A cysteine sits on a surface loop of this bacterial reactive intermediate/imine deaminase, in a site bordered by glycines, serines and acidic side chains. The binder is a helical miniprotein of 86 residues. Every structure here is predicted, and each effect comes from comparing modelled interfaces rather than from measurement.

Target sequence: MKKITASSTAPAPAGTYSSGIVHGGFLFLAGQGPFDADGTMLCGSFAEQVRRTFANLEAVANAAGTSMSNAVRIGVYLNDMADWPEFNEVSKECLSEPYPARTAIQADLSGFLVEIDAIVALDGGN

Starting binder: VNVEVLELFRIFLEGFRAFVAEERARGLDEPDVEEAERLLRAAEEVLERGAAAPPSGQREIRREIKALQKEVNRYATRVSKARERQ

Predicted starting complex, target first:
């Protein structure tokens, strides 16, 4: 089991968790939100927040030697479920076919609009 | 009121202040500056009341925080989309 503890472009963990854990040929990513490396929340449109959130996941995936193009599962947490259709549209910019398995739920995110976690294959899933 | 609830709201407001500063640098018009200032003043008042509130007031303070966050997100979305059209 290998801990992925840092990426210079994604926020550091704010508690008792790792940004990513490698085990069994997979990377398990902690949830990311629309925050910069300094911990400042991006206050912007839903689409801008989704793009920043995926960029943070990509940064941790790259630190582990993989990419979000190898994602096999994502968990999506929406502050308002009315954003579900826009999430589908914007996520096409951030993900590759075949799309990962997904669960999406509404959750109180204390003001930011989206959080995403993921499980990513390490070597392209071949 | 729960200290963690107020701390998360402060972090949210820091993001909003940064957003407003960036949009002002790009030429945010006067009505939109006035609305941002109104939201910031309302948020500061809620933080003050939240810090002084007994446990029995916590539900109302959390409701006010959530309503303000929704207003801020609508404001930020509207301003961001208007900028993208320019």
């Amino acid at each position: 089991m290998k801990k992925i503890t840092a990426s210079s472009t994604a926020p550091a963990p704010a508690g008792t968790y790792s940004s990513g854990i490698v085990h069994g040929g997979f990377l398990f990513l902690a949830g990311q939100g629309p925050f910069d490396a300094d911990g400042t929340m991006l206050c912007g449109s839903f689409a801008e927040q989704v793009r920043r959130t995926f960029a943070n996941l990509e940064a941790v995936a790259n630190a582990a030697g993989t990419s979000m193009s190898n994602a096999v599962r994502i968990g999506v947490y929406l502050n308002d479920m009315a954003d579900w259709p826009e999430f589908n549209e914007v996520s096409k910019e951030c993900l590759s076919e075949p799309y990962p398995a997904r669960t999406a739920i509404q959750a109180d995110l204390s003001g930011f609009l989206v959080e995403i976690d993921a499980i990513v294959a390490l070597d392209g899933g071949n | 009121v729960n200290v963690e609830v107020l701390e998360l709201f402060r972090i949210f407001l820091e993001g909003f202040r940064a957003f407003v500063a960036e949009e002002r640098a790009r030429g945010l018009d006067e009505p939109d500056v006035e609305e941002a200032e109104r939201l910031l003043r309302a948020a500061e008042e809620v933080l003050e009341r939240g810090a002084a509130a007994p446990p029995s007031g916590q539900r109302e303070i959390r409701r006010e925080i959530k309503a303000l966050q929704k207003e801020v997100n609508r404001y930020a979305t509207r301003v961001s989309k208007a900028r993208e059209r320019q």

Swaps are always made in the binder, and the residues they touch belong to the target. Each design is compared with the reference, the best design so far.

## Positions 8, 69 and 83

What do L to M at position 8, Q to A at position 69 and R to F at position 83 do? On helix 1, L8 rests against S110. On helix 3, Q69 hydrogen-bonds to the S110 backbone and touches G111, while R83 forms a salt bridge with E48.

The modelled interaction gets weaker, and the start remains the reference. No reliable placement emerges, but alanine and phenylalanine cannot make those polar bonds, a plausible cause.

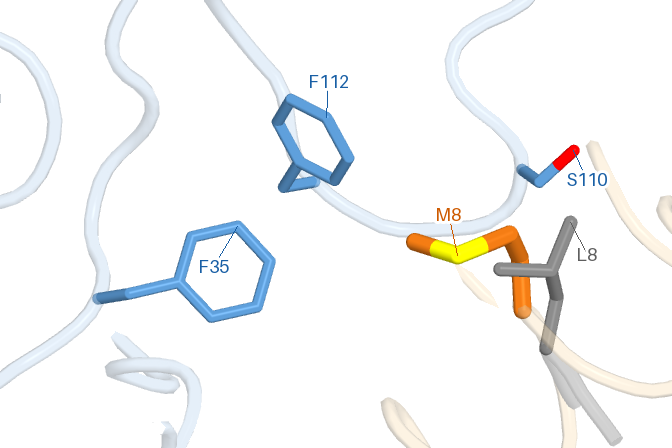
L to M at position 8 near the target's F35, S110 and F112, with the old side chain gray, the new one orange and target residues blue. Dashes in these pictures mark polar contacts in a single prediction; the text counts only contacts that most of the models share.

## Positions 69, 77 and 80

How does helix 3 take Q to H at position 69, T to R at position 77 and S to A at position 80? Q69 bonds to the S110 backbone, T77 touches S45, and S80 hydrogen-bonds to E48.

A stronger modelled interaction makes this the reference. H69 lies against S110 and G111, A80 meets S45, and R77 forms a salt bridge with D83 while leaning on L113. That charge pair may outweigh the lost hydrogen bonds and the binder's lost A76 contact with C43, though no swap is isolated.

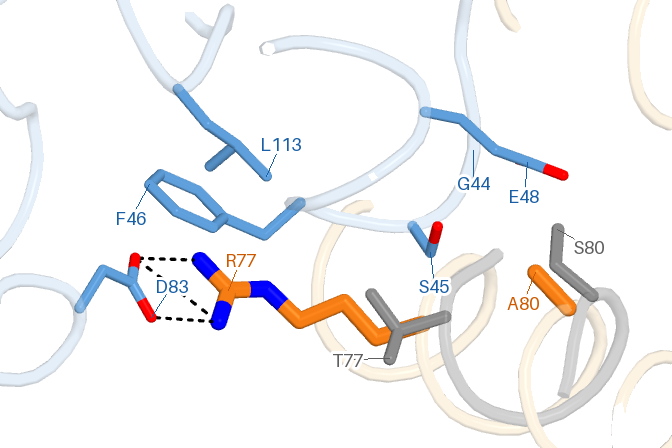
T to R at position 77 and S to A at position 80, near the target's S45, E48, D83 and L113.

## Positions 77 and 83

What follows from R to Y at position 77 and R to N at position 83? These arginines pair with D83 and E48, respectively.

The modelled interaction gets much weaker, and the binder's placement is uncertain. Neither replacement is charged, so lost attraction to the acidic surface is a likely reason.

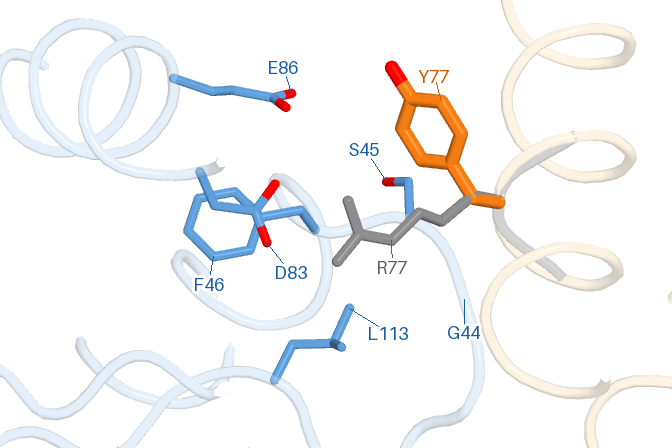
R to Y at position 77, overlaid on the earlier pose, near the target's D83, E86 and L113.

## Positions 12 and 77

And if R to Y at position 77 comes with F to V at position 12? R77 meets D83 and L113, while F12 on helix 1 covers M41 and G111.

Again the modelled interaction weakens sharply, with no dependable pose. Tyrosine cannot form the salt bridge, and valine is probably too short to replace the ring.

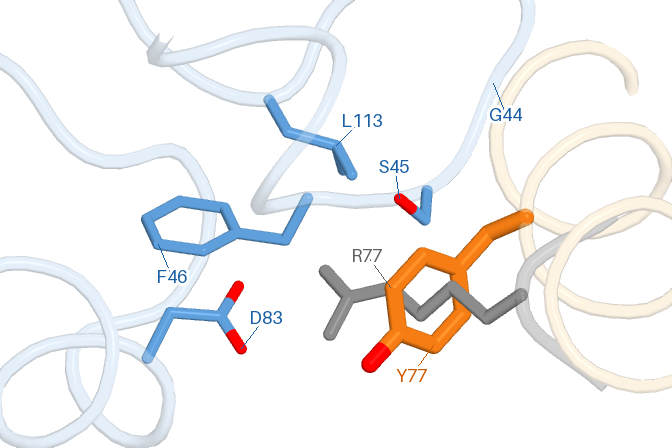
R to Y at position 77, near the target's F46, D83 and L113.

## Positions 69 and 83

Where do H to N at position 69 and R to Y at position 83 lead? H69 touches S110 and G111, and R83 pairs with E48.

They give a far weaker modelled interaction. N69 keeps only G111, and Y83 finds no lasting partner. Both the smaller footprint and the missing charge may contribute.

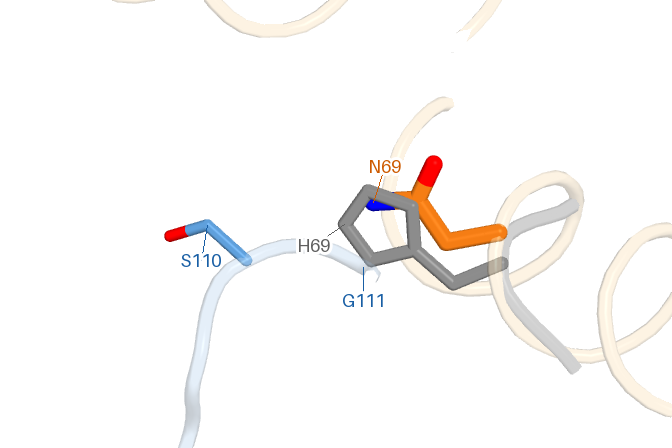
H to N at position 69, beside the target's S110 and G111.

## Positions 19 and 66

What about F to K at position 19 and K to I at position 66? F19 on helix 1 lies over C43 and G44, and K66 on helix 3 makes a salt bridge with D108.

The modelled interaction is much weaker, leaving the pose unresolved. The chemistry looks mismatched twice: a charge replaces a ring at the cysteine, and a hydrocarbon replaces the aspartate's partner.

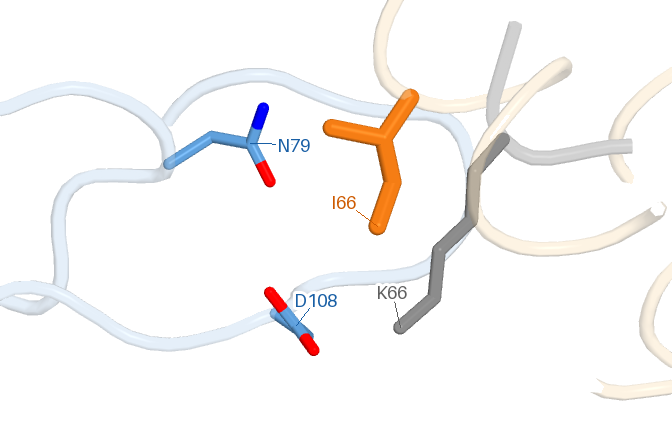
K to I at position 66, near the target's N79 and D108.

## Positions 66 and 83

How do K to H at position 66 and R to N at position 83 fare? The old side chains pair with D108 and E48, respectively.

The modelled interaction weakens. Neither new residue holds a contact, probably because shorter, largely neutral side chains cannot sustain those salt bridges.

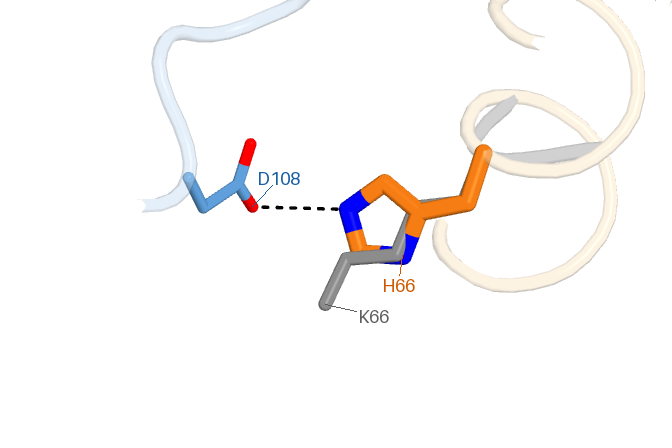
K to H at position 66, near the target's D108.

## Positions 12, 69 and 73

What happens with F to N at position 12, H to Q at position 69 and N to L at position 73? F12 touches M41 and G111, and H69 touches S110 and G111. N73 on helix 3 hydrogen-bonds to the G111 backbone and meets L113.

The result is a weaker modelled interaction. All keep their neighbors, and N12 and Q69 each bond to the S110 backbone, but L73 cannot bond to G111. The new bonds may not repay that loss and the missing phenyl ring.

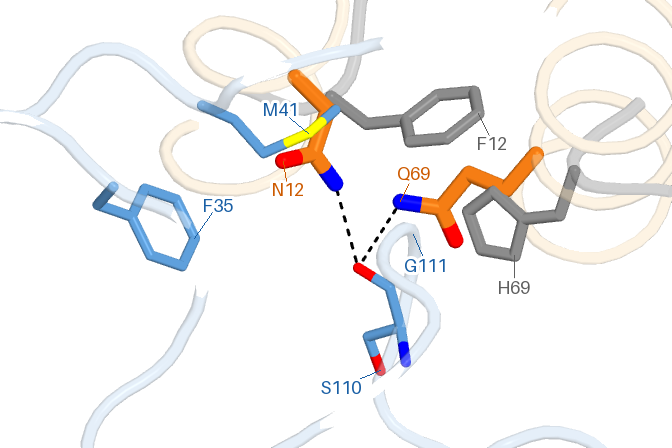
F to N at position 12 and H to Q at position 69, near the target's M41, S110 and G111.

## Positions 77 and 84

What comes of R to K at position 77 and E to D at position 84, both preserving charge? R77 meets D83 and L113, while E84 on helix 3 sits near the similarly charged E48.

The modelled interaction gets weaker. K77 keeps both partners, D84 has no regular contact, and the binder's I11 gains one with F35. These contacts do not explain the decline.

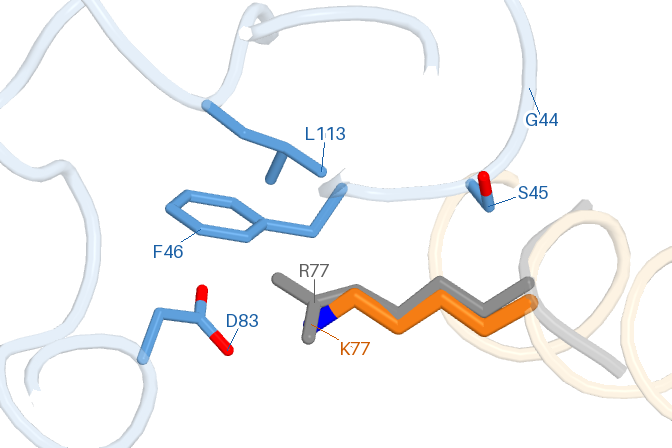
R to K at position 77, near the target's S45, D83 and L113.

## Positions 8 and 18

Does helix 1 respond to L to K at position 8 and A to V at position 18? L8 now only grazes S110, and A18 has no regular partner.

The modelled interaction strengthens, and this design becomes the reference. K8 still grazes S110, while V18 brushes T40. Such faint contacts leave the gain unexplained.

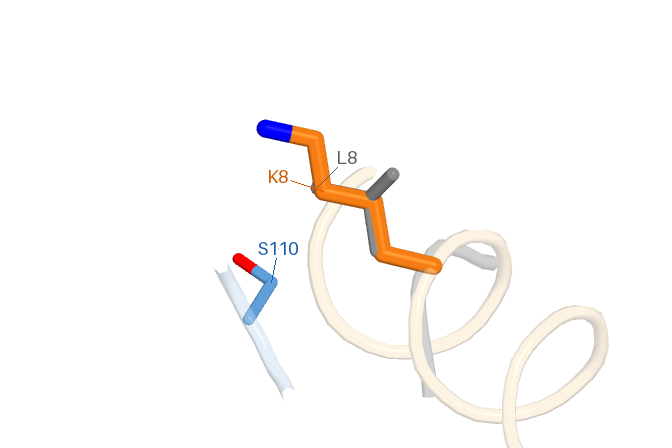
L to K at position 8, beside the target's S110.

## Positions 73, 80 and 83

What is the effect of N to I at position 73, A to K at position 80 and R to M at position 83? N73 bonds to G111, A80 sits against G44 and S45, and R83 pairs with E48.

A much weaker modelled interaction results, without a trustworthy pose. The hydrogen bond and salt bridge become impossible, and lysine may crowd the loop.

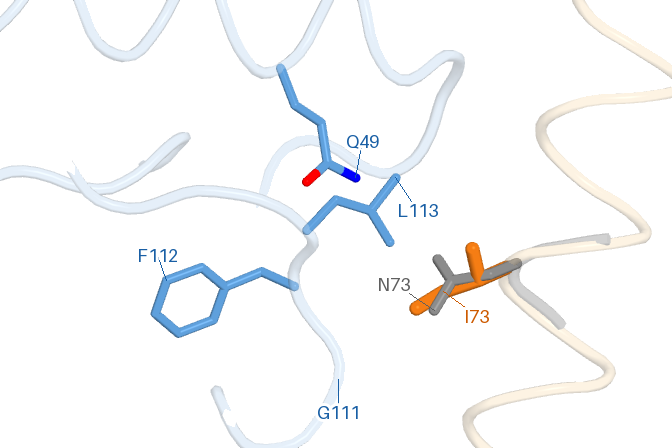
N to I at position 73, overlaid on the earlier pose, near the target's G111 and L113.

## Positions 11, 66 and 84

How about I to S at position 11, K to A at position 66 and E to R at position 84? I11 on helix 1 skims F35 and G39, K66 pairs with D108, and E84 lies near E48.

The modelled interaction weakens greatly. S11 skims only G39, and A66 and R84 find no partners, although the binder's H69 gains a bond to the G111 backbone. Losing the D108 bridge plausibly costs more than ending the repulsion saves.

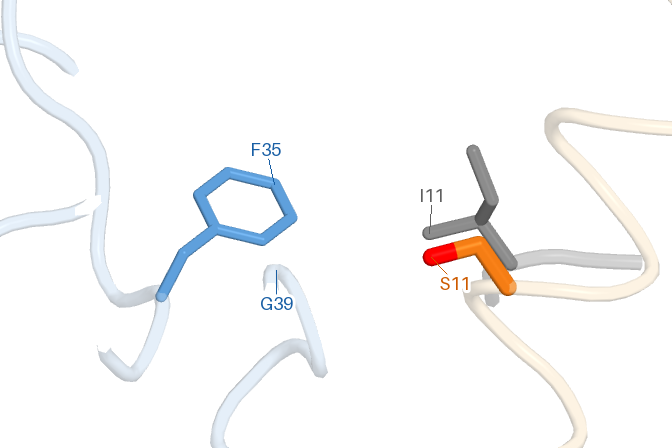
I to S at position 11, near the target's F35 and G39.

## Positions 12, 19 and 84

What do F to S at position 12, F to H at position 19 and E to W at position 84 bring? F12 covers M41 and G111, F19 covers C43 and G44, and E84 neighbors E48.

The modelled interaction becomes far weaker, and no convincing arrangement appears. Smaller, more polar residues probably cover the methionine and cysteine poorly.

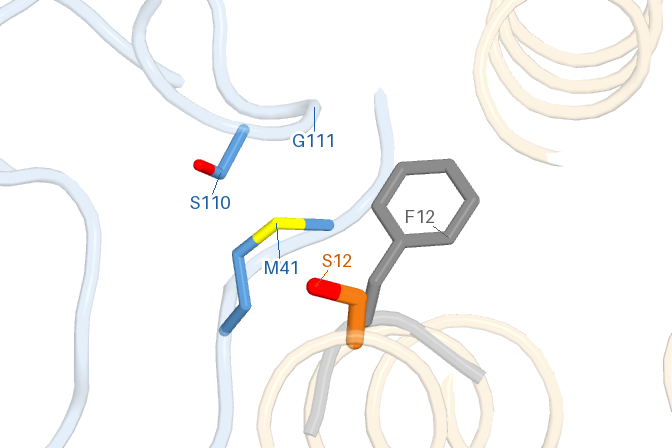
F to S at position 12, overlaid on the earlier pose, near the target's M41, S110 and G111.

## Positions 12, 76 and 80

What changes with F to M at position 12, A to L at position 76 and A to F at position 80? F12 meets M41 and G111. On helix 3, A76 brushes C43 and G44, and A80 touches G44 and S45.

Here the modelled interaction is much weaker and the pose unreliable. Bulky replacements for the alanines may push the helix off the loop, though losing F12 could also matter.

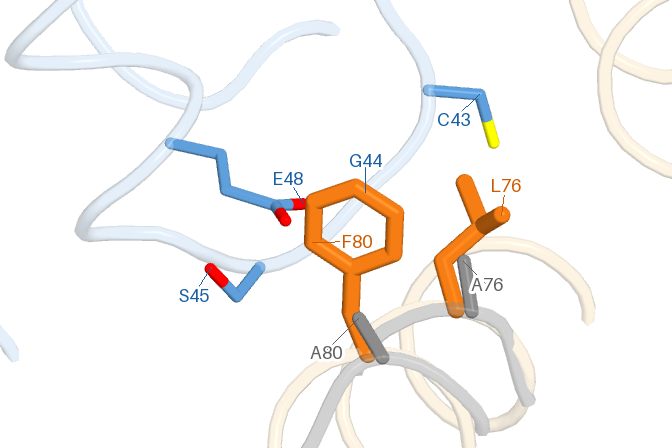
A to F at position 80 and A to L at position 76, overlaid on the earlier pose, near the target's C43, G44 and S45.

## Positions 26, 42 and 69

Do R to A at position 26, A to R at position 42 and H to E at position 69 matter? R26 on helix 1 and A42 on helix 2 have no lasting contacts, while H69 touches S110 and G111.

The modelled interaction is essentially unchanged, so the reference stays. A26 and R42 remain unengaged. E69 keeps both neighbors despite nearing the negative D108, suggesting some tolerance here.

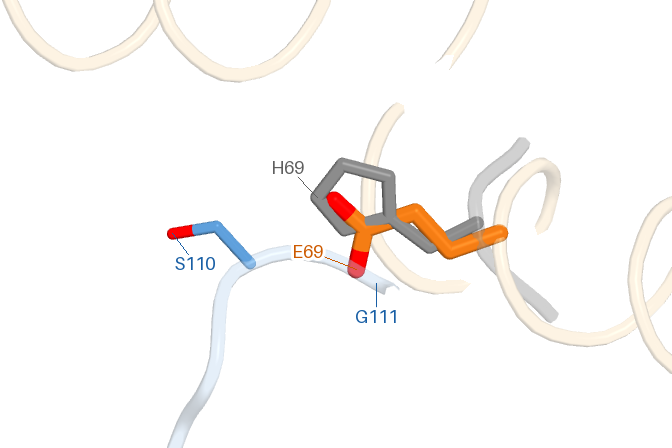
H to E at position 69, beside the target's S110 and G111.

## Positions 8, 16 and 77

What follows K to Q at position 8, F to L at position 16 and R to K at position 77? K8 grazes S110, F16 on helix 1 presses against C43, and R77 meets D83 and L113.

The modelled interaction gets much weaker. Q8 loses touch, L16 only brushes C43, and K77 keeps D83 but loses L113. Thinner nonpolar packing is a likely cause.

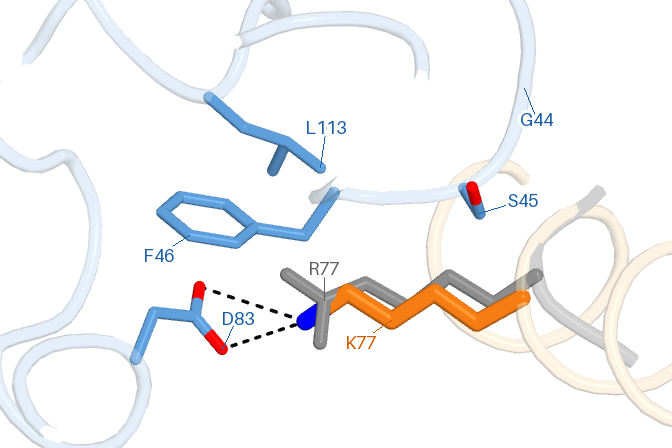
R to K at position 77, near the target's F46, D83 and L113.

## Positions 42, 75 and 81

What results from A to R at position 42, Y to F at position 75 and K to N at position 81? None of these residues, on helices 2 and 3, regularly touches the target.

The modelled interaction gets stronger, and all three swaps are kept. R42 and F75 make no lasting contact, and N81 brushes S45. Elsewhere, the binder's R77 adds a salt bridge with E86 and its E84 hydrogen-bonds to S45, so the benefit may be indirect.

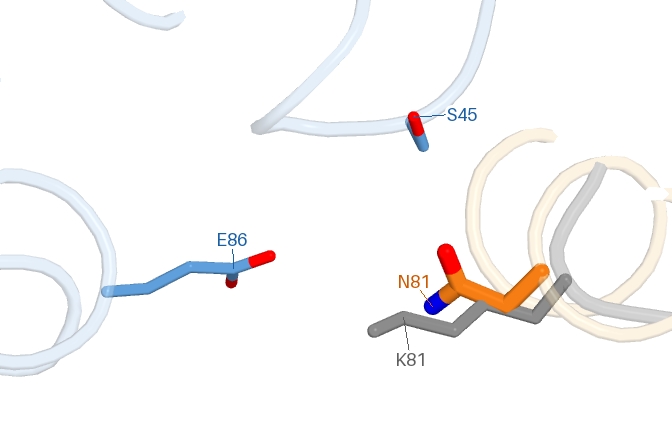
K to N at position 81, near the target's S45 and E86.

## What the target wants

That design is the best overall, with a confidently predicted interface and a far stronger modelled interaction than the start.

Final binder: VNVEVLEKFRIFLEGFRVFVAEERARGLDEPDVEEAERLLRRAEEVLERGAAAPPSGQREIRREIKALHKEVNRFARRVANARERQ

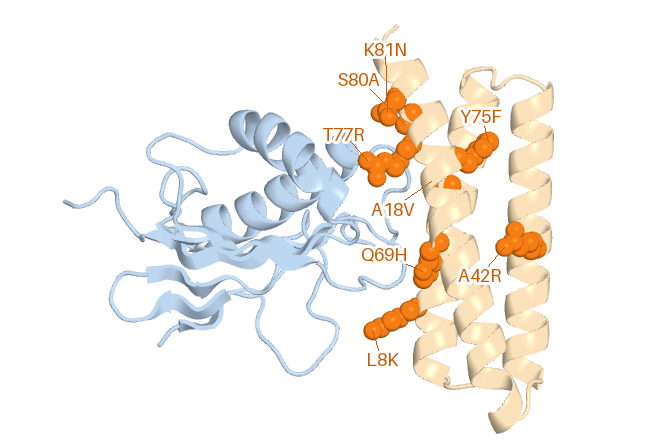
The final complex, with the target pale blue, the binder pale orange and side chains that differ from the start as orange spheres.

Since swaps always come in groups, each position's role is an inference. On helix 1, the predictions favor phenylalanines: F12 over the target's M41 and G111, and F16 and F19 around its C43.

On helix 3, they favor long positive side chains facing the target's acids: K66 for D108, R77 for D83 and E86, and R83 for E48. Arginine appears preferable to lysine at position 77. The binder's N73 supplies an amide for the G111 backbone, position 69 accommodates histidine or glutamate, and small residues at 76 and 80 seem to suit the loop around G44.

The predictions argue against neutralizing those positive charges, shrinking the phenylalanines or making them polar, putting a hydrocarbon at position 73, and enlarging the alanines at 76 and 80.